# Antibody mutations at the surface of rubredoxin

The target was rubredoxin from Methanospirillum: MQIWSIRFGSFITPGDRYSDMAAWVCTKCGYVYDERFGDPEHGIVAGTLFEKIPDTWVCPRCKAAKPFFAKKKV

The starting antibody Fv was: VH: EVQLVESGGGLVRPGRSLRLSCTVSGFTFSDYYMSWVRQAPGKGLEWISFIRTKENGGTKEYAASVKGRFTISRDDSKNIAYLQMNSLKTEDTAVYYCTRLEIEIRRGQGYFYMDVWGQGTTVTVSS VL: DIQMTQSPSSLSASVGDRVTITCRTSQDMWYSYAWYQQKPGKAPKLLIFDVSTLHTGVPSRFSGSGSGTVFTLTISSLQPEDFAAYYCQQHKSGRFTFGQGTRLEIK

Co-folded model of the target and the binder:
């Protein structure tokens, strides 16, 4: 199946591709990484799942490493 | 019908070990952080440890009063959280509560609180 | 570490009174504030989270407010079943801290 049919139907709305997106909360400072928006200022594009972020990435606010983040189910 | 049931408390002499268990039901255990809070007789609440989910790397935090002596762990296949207490002191005498940690996000900021508590198990450390 | 003080340590009041319990921190907080009630011989239970949000089943006479370094729990019309200890709680840097507690006694 080509992506084309998804583009014209459900691609404009937050569709099934984004239905599994989560927010991740820094347990050190409360900063929220929202997978839908990413962290573009630090090279993490919108739509990047937290598990796919390089392990060298740190909380933009307090510099805590990824293991300090807690998943919030939506 | 969310439930947390602690067990394993008892009377022990100083220097000995105990393992507490917290058996959970009514929710998907693997999705939640778990915590232990204790209360000495006639005293207030003292947080002592929490453990993150396996998805978060299973990392652990401890209060200074127990770090190096206590170990929190979890077995997601059995729906049990544990607290291994080594080198027990008389100051560890308390009711030990297992708690579930919930996360809320408002206006881009995360909040953490203990929304479910067990009934507690009593540990008495006495010579 | 953030210093956290809860006041008063104990309070005696009559049925129908308005009661206020205060939790203060030494610095502005980025984190959770919650209030817990503990009746004698029972486990604590959550009253309020996110400063002012009532947990399910909590009577509307309970309210929370505050910002910055000062947060309050208010009971607008004290009832006999409100005789309990009350604890504020905050979280920062992977650690949780409870206030020292307030014992509320009914005159």
């Amino acid at each position: 199946m080509q992506i084309w049919s998804i583009r014209f139907g459900s691609f404009i709305t937050p569709g099934d591709r984004y239905s599994d997106m989560a927010a991740w909360v820094c347990t050190k400072c409360g900063y929220v990484y929202d997978e839908r928006f990413g962290d573009p200022e630090h090279g993490i594009v919108a739509g990047t799942l937290f598990e796919k972020i390089p392990d060298t990435w740190v909380c933009p606010r307090c510099k805590a490493a990824k293991p300090f983040f807690a998943k919030k189910k939506v | 019908e969310v439930q947390l049931v602690e067990s394993g408390g008892g009377l022990v002499r100083p220097g000995r070990s105990l393992r507490l268990s917290c058996t959970v039901s009514g929710f998907t255990f693997s999705d939640y952080y778990m915590s232990w809070v204790r209360q000495a007789p006639g005293k207030g609440l003292e947080w002592i440890s929490f453990i993150r989910t396996k998805e978060n790397g299973g990392t652990k935090e401890y209060a200074a009063s127990v770090k190096g002596r206590f170990t929190i762990s979890r077995d997601d296949s059995k729906n049990i959280a544990y607290l291994q207490m080594n080198s027990l002191k008389t100051e560890d005498t308390a009711v030990y509560y297992c708690t579930r940690l919930e996360i809320e996000i408002r206006r881009g900021q995360g909040y953490f609180y203990m929304d479910v508590w067990g009934q507690g198990t009593t540990v008495t450390v006495s010579s | 570490d953030i210093q956290m003080t809860q006041s008063p340590s104990s309070l005696s009041a009559s049925v129908g009174d308005r009661v206020t319990i205060t939790c203060r921190t030494s610095q502005d907080m980025w984190y959770s504030y919650a209030w817990y009630q503990q009746k004698p011989g029972k486990a604590p239970k959550l009253l309020i989270f996110d400063v002012s949000t009532l947990h399910t089943g909590v009577p509307s006479r309970f309210s929370g407010s505050g910002s910055g370094t000062v947060f309050t729990l208010t009971i607008s019309s004290l009832q006999p079943e409100d005789f309990a200890a009350y604890y504020c709680q905050q979280h920062k840097s992977g650690r949780f801290t409870f206030g020292q507690g307030t014992r509320l006694e009914i005159k």

All structures and binding effects described here were predicted computationally, and none was measured.

## The third loops of the heavy and light chains

Step 1 changed H:glycine 110 to isoleucine (H: and L: mark the antibody's heavy and light chains, each numbered sequentially; target residues have no prefix). This CDR-H3 glycine had shared a backbone hydrogen bond with Gly30. Against the starting design, predicted binding was weaker, and the mutation was dropped. The variant could not be placed reliably on the target, perhaps because such closely paired backbones left little room for a side chain.

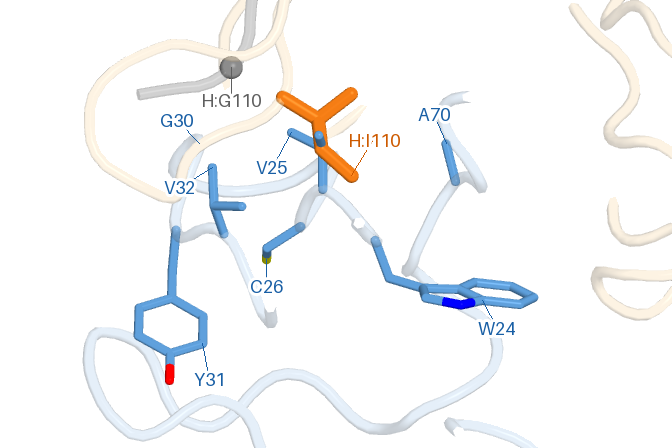
H:glycine 110 to isoleucine, overlaid on the earlier pose near Val25 and Gly30, with the old residue gray, the new orange and the target blue. Each close-up shows one of several predicted models, with close polar atoms joined by dashes; only those that persist from model to model count as bonds in the text.

Step 2 combined H:glutamate 104 to serine with L:histidine 91 to phenylalanine. The glutamate had grazed Lys72, while the histidine, in CDR-L3, had rested against Thr27 and hydrogen-bonded to its backbone. Under these mutations, predicted affinity rose, and the variant became the current lead. H:Ser104 still only grazed Lys72, L:Phe91 kept the packing without the hydrogen bond, and L:Ser93 gained a backbone bond to Thr27. A nonpolar ring may have suited the threonine's methyl group, but neither mutation was tested alone.

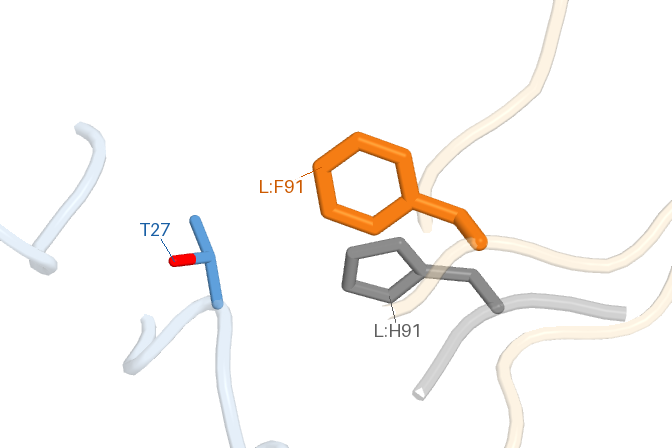
L:histidine 91 to phenylalanine, beside Thr27.

Step 3 changed L:glycine 94 to serine, at a CDR-L3 position that had lightly touched Thr27. The prediction was that this greatly weakened binding, so the glycine stayed. No dependable bound structure emerged. In this version of the loop, the backbone may have needed a conformation that glycine adopts most easily.

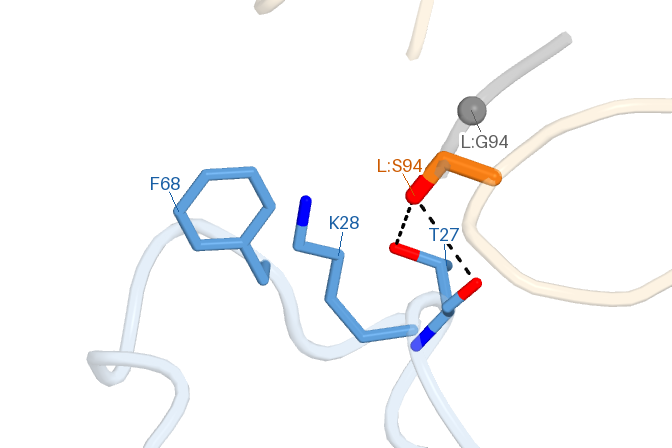
L:glycine 94 to serine, near Thr27, Lys28 and Phe68.

Step 4 changed H:phenylalanine 112 to tyrosine in CDR-H3, where the ring had lain against Val25, Thr27 and Ala70. The modelled effect was a far looser hold on the target, and the current lead stood. The new contacts were uncertain, but burying a hydroxyl in this largely nonpolar patch could have been costly without a hydrogen-bond partner.

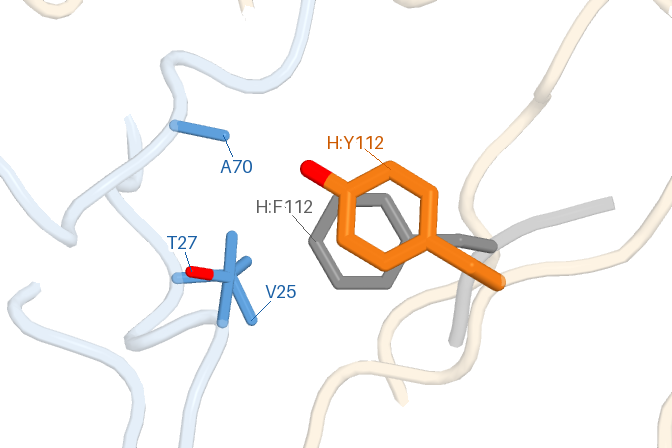
H:phenylalanine 112 to tyrosine, with Val25, Thr27 and Ala70.

Step 5 paired H:phenylalanine 112 to isoleucine with L:glycine 94 to leucine, replacing both the ring on that patch and the glycine beside Thr27. Computed affinity declined from that of the current lead, and neither mutation was kept. L:Leu94 packed against Thr27 and Phe68, but H:Ile112 made no lasting contact, and H:Asn56 lost a hydrogen bond to the Lys71 backbone. The shorter isoleucine probably could not replace the ring, although the two mutations' effects could not be separated.

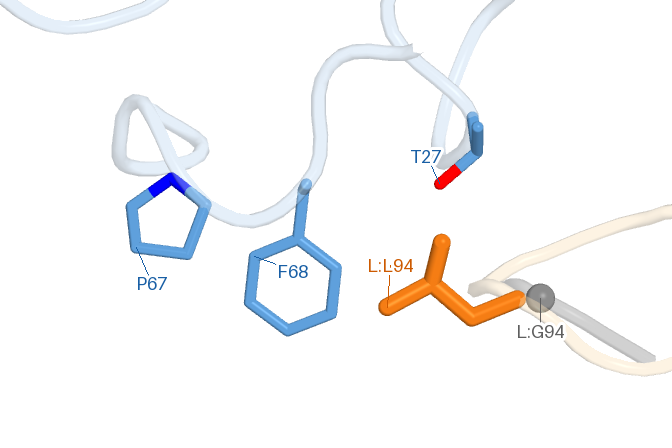
L:glycine 94 to leucine, with Thr27, Pro67 and Phe68.

Step 6 changed L:glycine 94 to lysine, again at the edge of Thr27. The predicted consequence for complex formation was a large loss, and the mutation was discarded. The model gave no trustworthy arrangement of the complex. Lost backbone freedom may again have mattered, possibly compounded by a positive charge near Lys28.

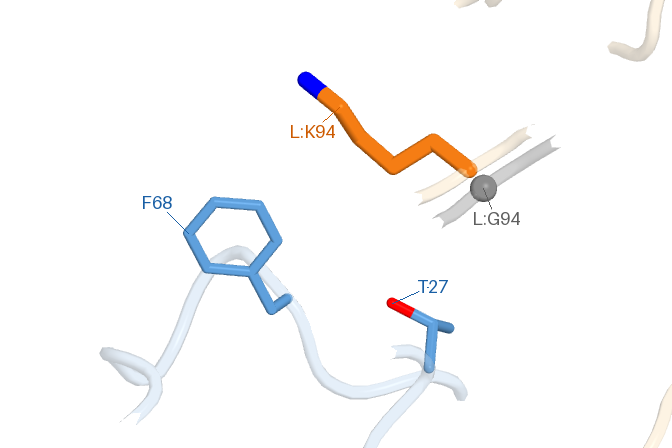
L:glycine 94 to lysine, overlaid on the earlier pose near Thr27 and Phe68.

Step 7 changed H:glycine 110 to tryptophan, at the backbone bond to Gly30. Compared with the current lead, predicted binding was much weaker, so glycine was retained. As with isoleucine, the binding geometry was unresolved, which fitted the idea that this position had no space for bulk.

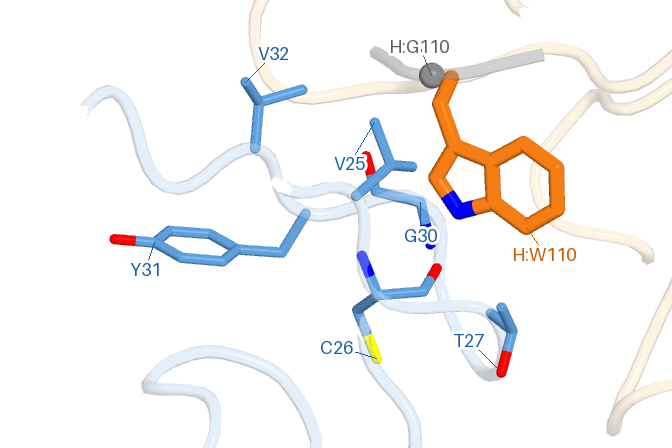
H:glycine 110 to tryptophan, overlaid on the earlier pose near Val25, Gly30 and Val32.

Step 8 changed L:serine 93 to glycine, in a stretch of CDR-L3 whose backbone had hydrogen-bonded to that of Thr27. Under this mutation, computed affinity hardly moved, and the current lead remained. The bond survived, although H:Arg52 lost one to the Pro67 backbone. The serine side chain apparently contributed little.

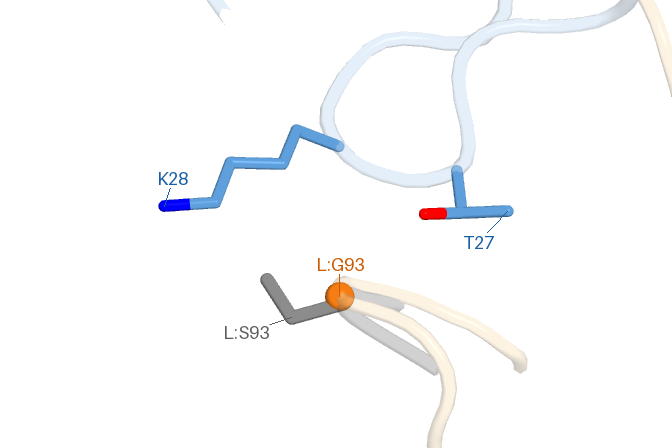
L:serine 93 to glycine, beside Thr27 and Lys28.

Step 9 changed L:serine 93 to asparagine, at the same contact with Thr27. The prediction was that this strengthened binding, and the variant became the current lead. L:Asn93 kept the backbone bond, while H:Gln109 gained a hydrogen bond to the Gly30 backbone. The asparagine side chain made no evident new contact, so its benefit may have come indirectly, through the seating of the loops.

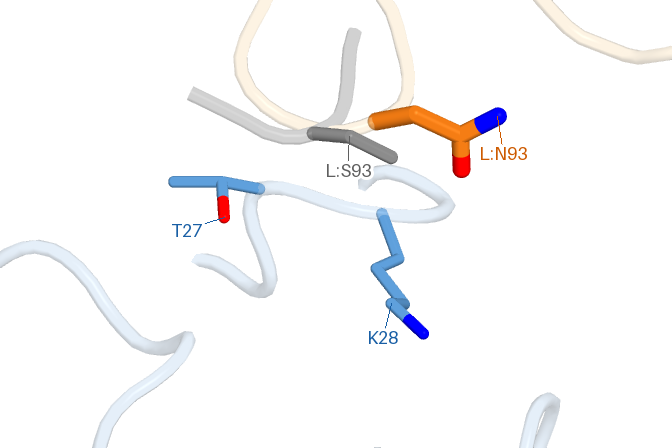
L:serine 93 to asparagine, beside Thr27 and Lys28.

## The rim and the Thr27 loop

Step 10 changed H:aspartate 31 to glutamate in CDR-H1. The aspartate had leaned against Lys73 and formed a salt bridge with it. The modelled hold was neither appreciably tighter nor looser, and aspartate stayed. The longer glutamate only brushed Lys73, suggesting that this salt bridge was worth little, as is common for charge pairs exposed to water.

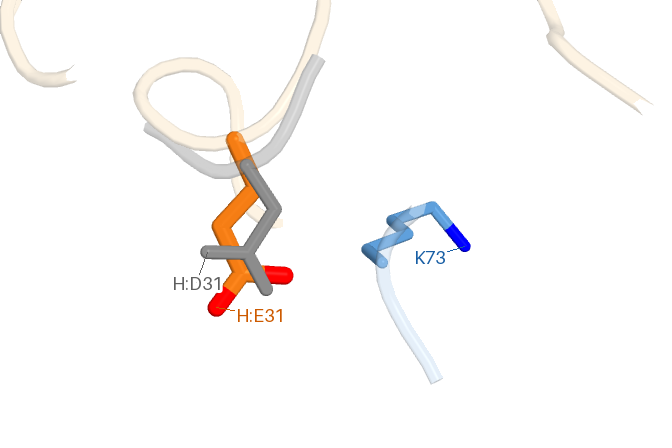
H:aspartate 31 to glutamate, beside Lys73.

Step 11 combined H:glycine 108 to glutamine with L:phenylalanine 91 to asparagine. The CDR-H3 glycine had skimmed Gly30, Val32 and Arg61, and the ring had rested on Thr27. Predicted affinity fell far below that of the current lead, and both mutations were dropped. With no reliable structure, the cause remained open: the glutamine could have distorted its loop, or the small, polar asparagine could have given up useful packing.

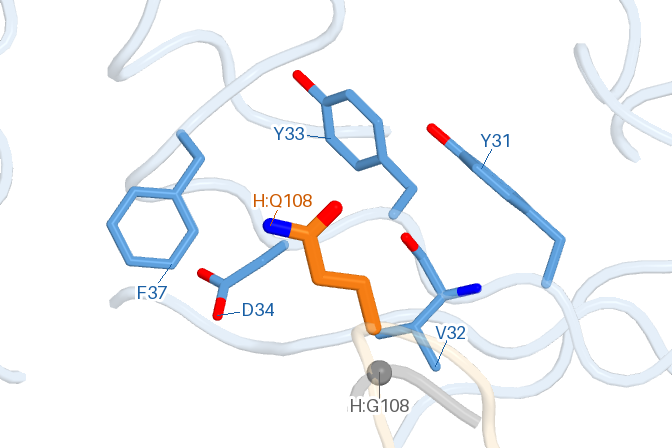
H:glycine 108 to glutamine, overlaid on the earlier pose near Tyr31, Val32 and Tyr33.

Step 12 changed H:glycine 57 to leucine, at a CDR-H2 position that had made no consistent contact. The predicted result was a gain in complex formation, making this the current lead. H:Leu57 settled against Pro67, and the antibody shifted on the target. H:Tyr33 moved from Ala70 to Thr27, H:Arg52 gained a hydrogen bond to the Thr27 backbone while nearing the like-charged Lys28, and H:Glu55 lost its packing and salt bridge with Lys71. Covering the nonpolar proline ring, together with the new Thr27 contacts, plausibly outweighed the costs.

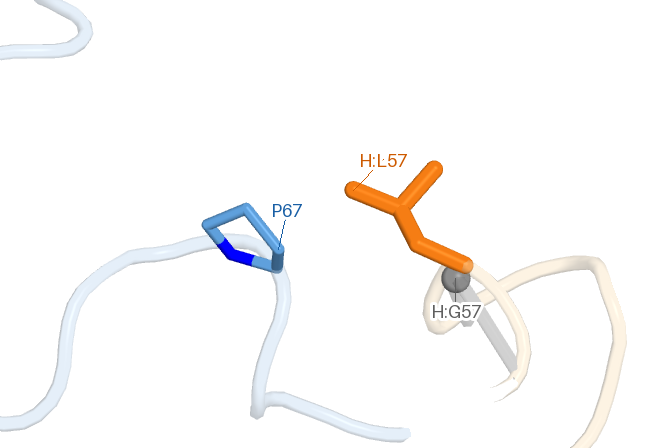
H:glycine 57 to leucine beside Pro67, with the earlier antibody overlaid on the new pose.

## The surface from Thr27 to Gly30

Step 13 changed L:phenylalanine 91 to tryptophan. By then, the phenylalanine lay against both Thr27 and Lys28. Relative to the current lead, predicted binding was far weaker, so phenylalanine stayed. The larger ring also reached Cys29 and Gly30, and H:Gln109 gained contacts with both. However, H:Glu102 lost its salt bridge to Lys72, and H:Phe112 left Val25. The added bulk may have pried the heavy chain away from more valuable contacts.

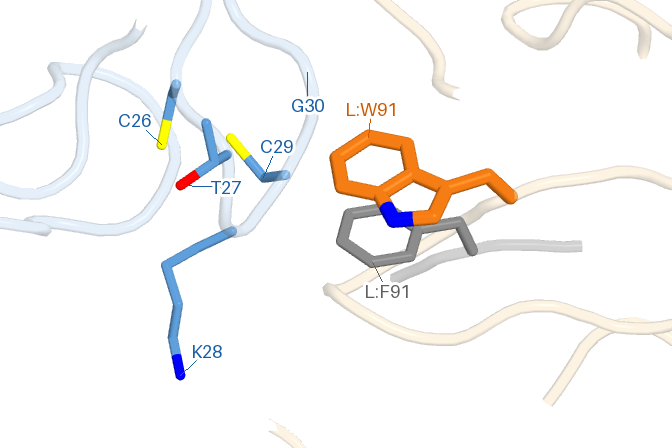
L:phenylalanine 91 to tryptophan, with Cys26 through Gly30.

Step 14 changed H:glycine 110 to leucine, where the backbone had remained bonded to Gly30. Under this mutation, computed affinity dropped steeply, and the current lead was unchanged. Once more, no convincing placement was found. Isoleucine, tryptophan and leucine differ in shape, so simple crowding was the likeliest shared cause.

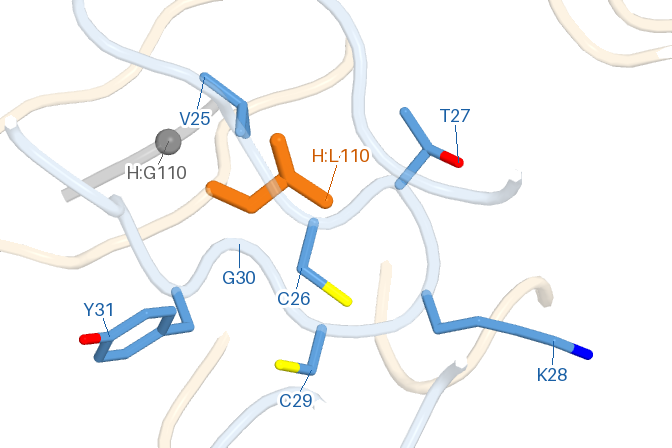
H:glycine 110 to leucine, overlaid on the earlier pose near Val25 through Tyr31.

Step 15 changed H:arginine 52 to histidine in CDR-H2. The arginine had hydrogen-bonded to the side chain and backbone of Thr27, touched Phe68 and sat close to Lys28. This mutation was predicted to weaken binding and was not kept. H:His52 retained only the Phe68 contact. H:Tyr33 moved from Thr27 to Ala70 and Lys71, H:Asp31 met Lys73, H:Leu57 left Pro67, and H:Thr59 left Phe68. Arginine's long reach to Thr27 seemed to be worth more than relief from charge repulsion.

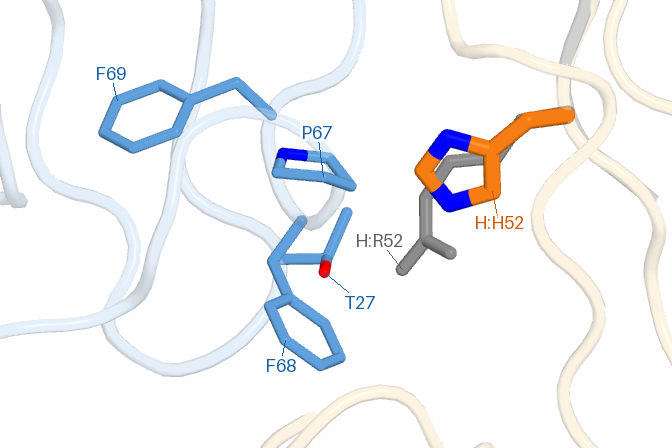
H:arginine 52 to histidine near Thr27, Pro67 and Phe68, with the earlier antibody overlaid on the new pose.

Step 16 paired L:lysine 92 to glycine with L:glycine 94 to serine. The lysine had made glancing contact with Lys28, and the glycine had shared a backbone hydrogen bond with it. The modelled hold was about as tight as before, and the current lead stood. L:Gly92 and L:Ser94 preserved those contacts, while Lys28 lost both its salt bridge with the framework residue H:Glu61 and its closeness to H:Arg52. Unlike in step 3, serine was tolerated, perhaps because the new glycine restored flexibility or because intervening mutations had reseated the loop.

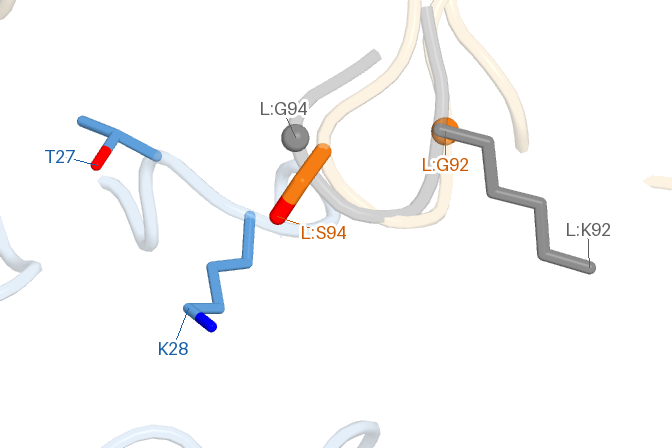
L:lysine 92 to glycine and L:glycine 94 to serine, beside Thr27 and Lys28.

## The whole interface

The best design came from step 12 and carried H:Leu57, H:Ser104, L:Phe91 and L:Asn93. It was predicted to bind far better than the starting antibody, and its interface was modelled with confidence.

Its sequence was: VH: EVQLVESGGGLVRPGRSLRLSCTVSGFTFSDYYMSWVRQAPGKGLEWISFIRTKENLGTKEYAASVKGRFTISRDDSKNIAYLQMNSLKTEDTAVYYCTRLEISIRRGQGYFYMDVWGQGTTVTVSS VL: DIQMTQSPSSLSASVGDRVTITCRTSQDMWYSYAWYQQKPGKAPKLLIFDVSTLHTGVPSRFSGSGSGTVFTLTISSLQPEDFAAYYCQQFKNGRFTFGQGTRLEIK

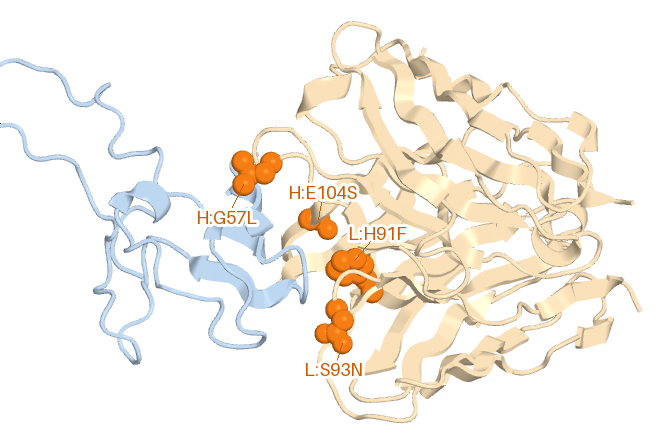
The final complex, with rubredoxin pale blue, the antibody pale orange and the side chains that differ from the start as orange spheres.

The predictions favored close backbone pairing with the target's loop, through H:Gly110 at Gly30 and through L:Asn93 and L:Gly94 at Lys28. Around Thr27, they favored phenylalanine rings at H:112 and L:91 and a long hydrogen-bond donor, arginine, at H:52. Leucine at H:57, covering Pro67, and asparagine at L:93 each improved predicted binding as single mutations. H:Ile103 and H:Ile105 on Val25, and H:Glu102 at Lys72, also formed part of the interface but were never varied.

The predictions disfavored bulk at H:110, tyrosine at H:112, tryptophan at L:91 and histidine at H:52. Glycine was the safest choice at L:94, where serine was tolerated only in an altered loop. Overall, they favored adding nonpolar contact at the rim while preserving the close fit at the center.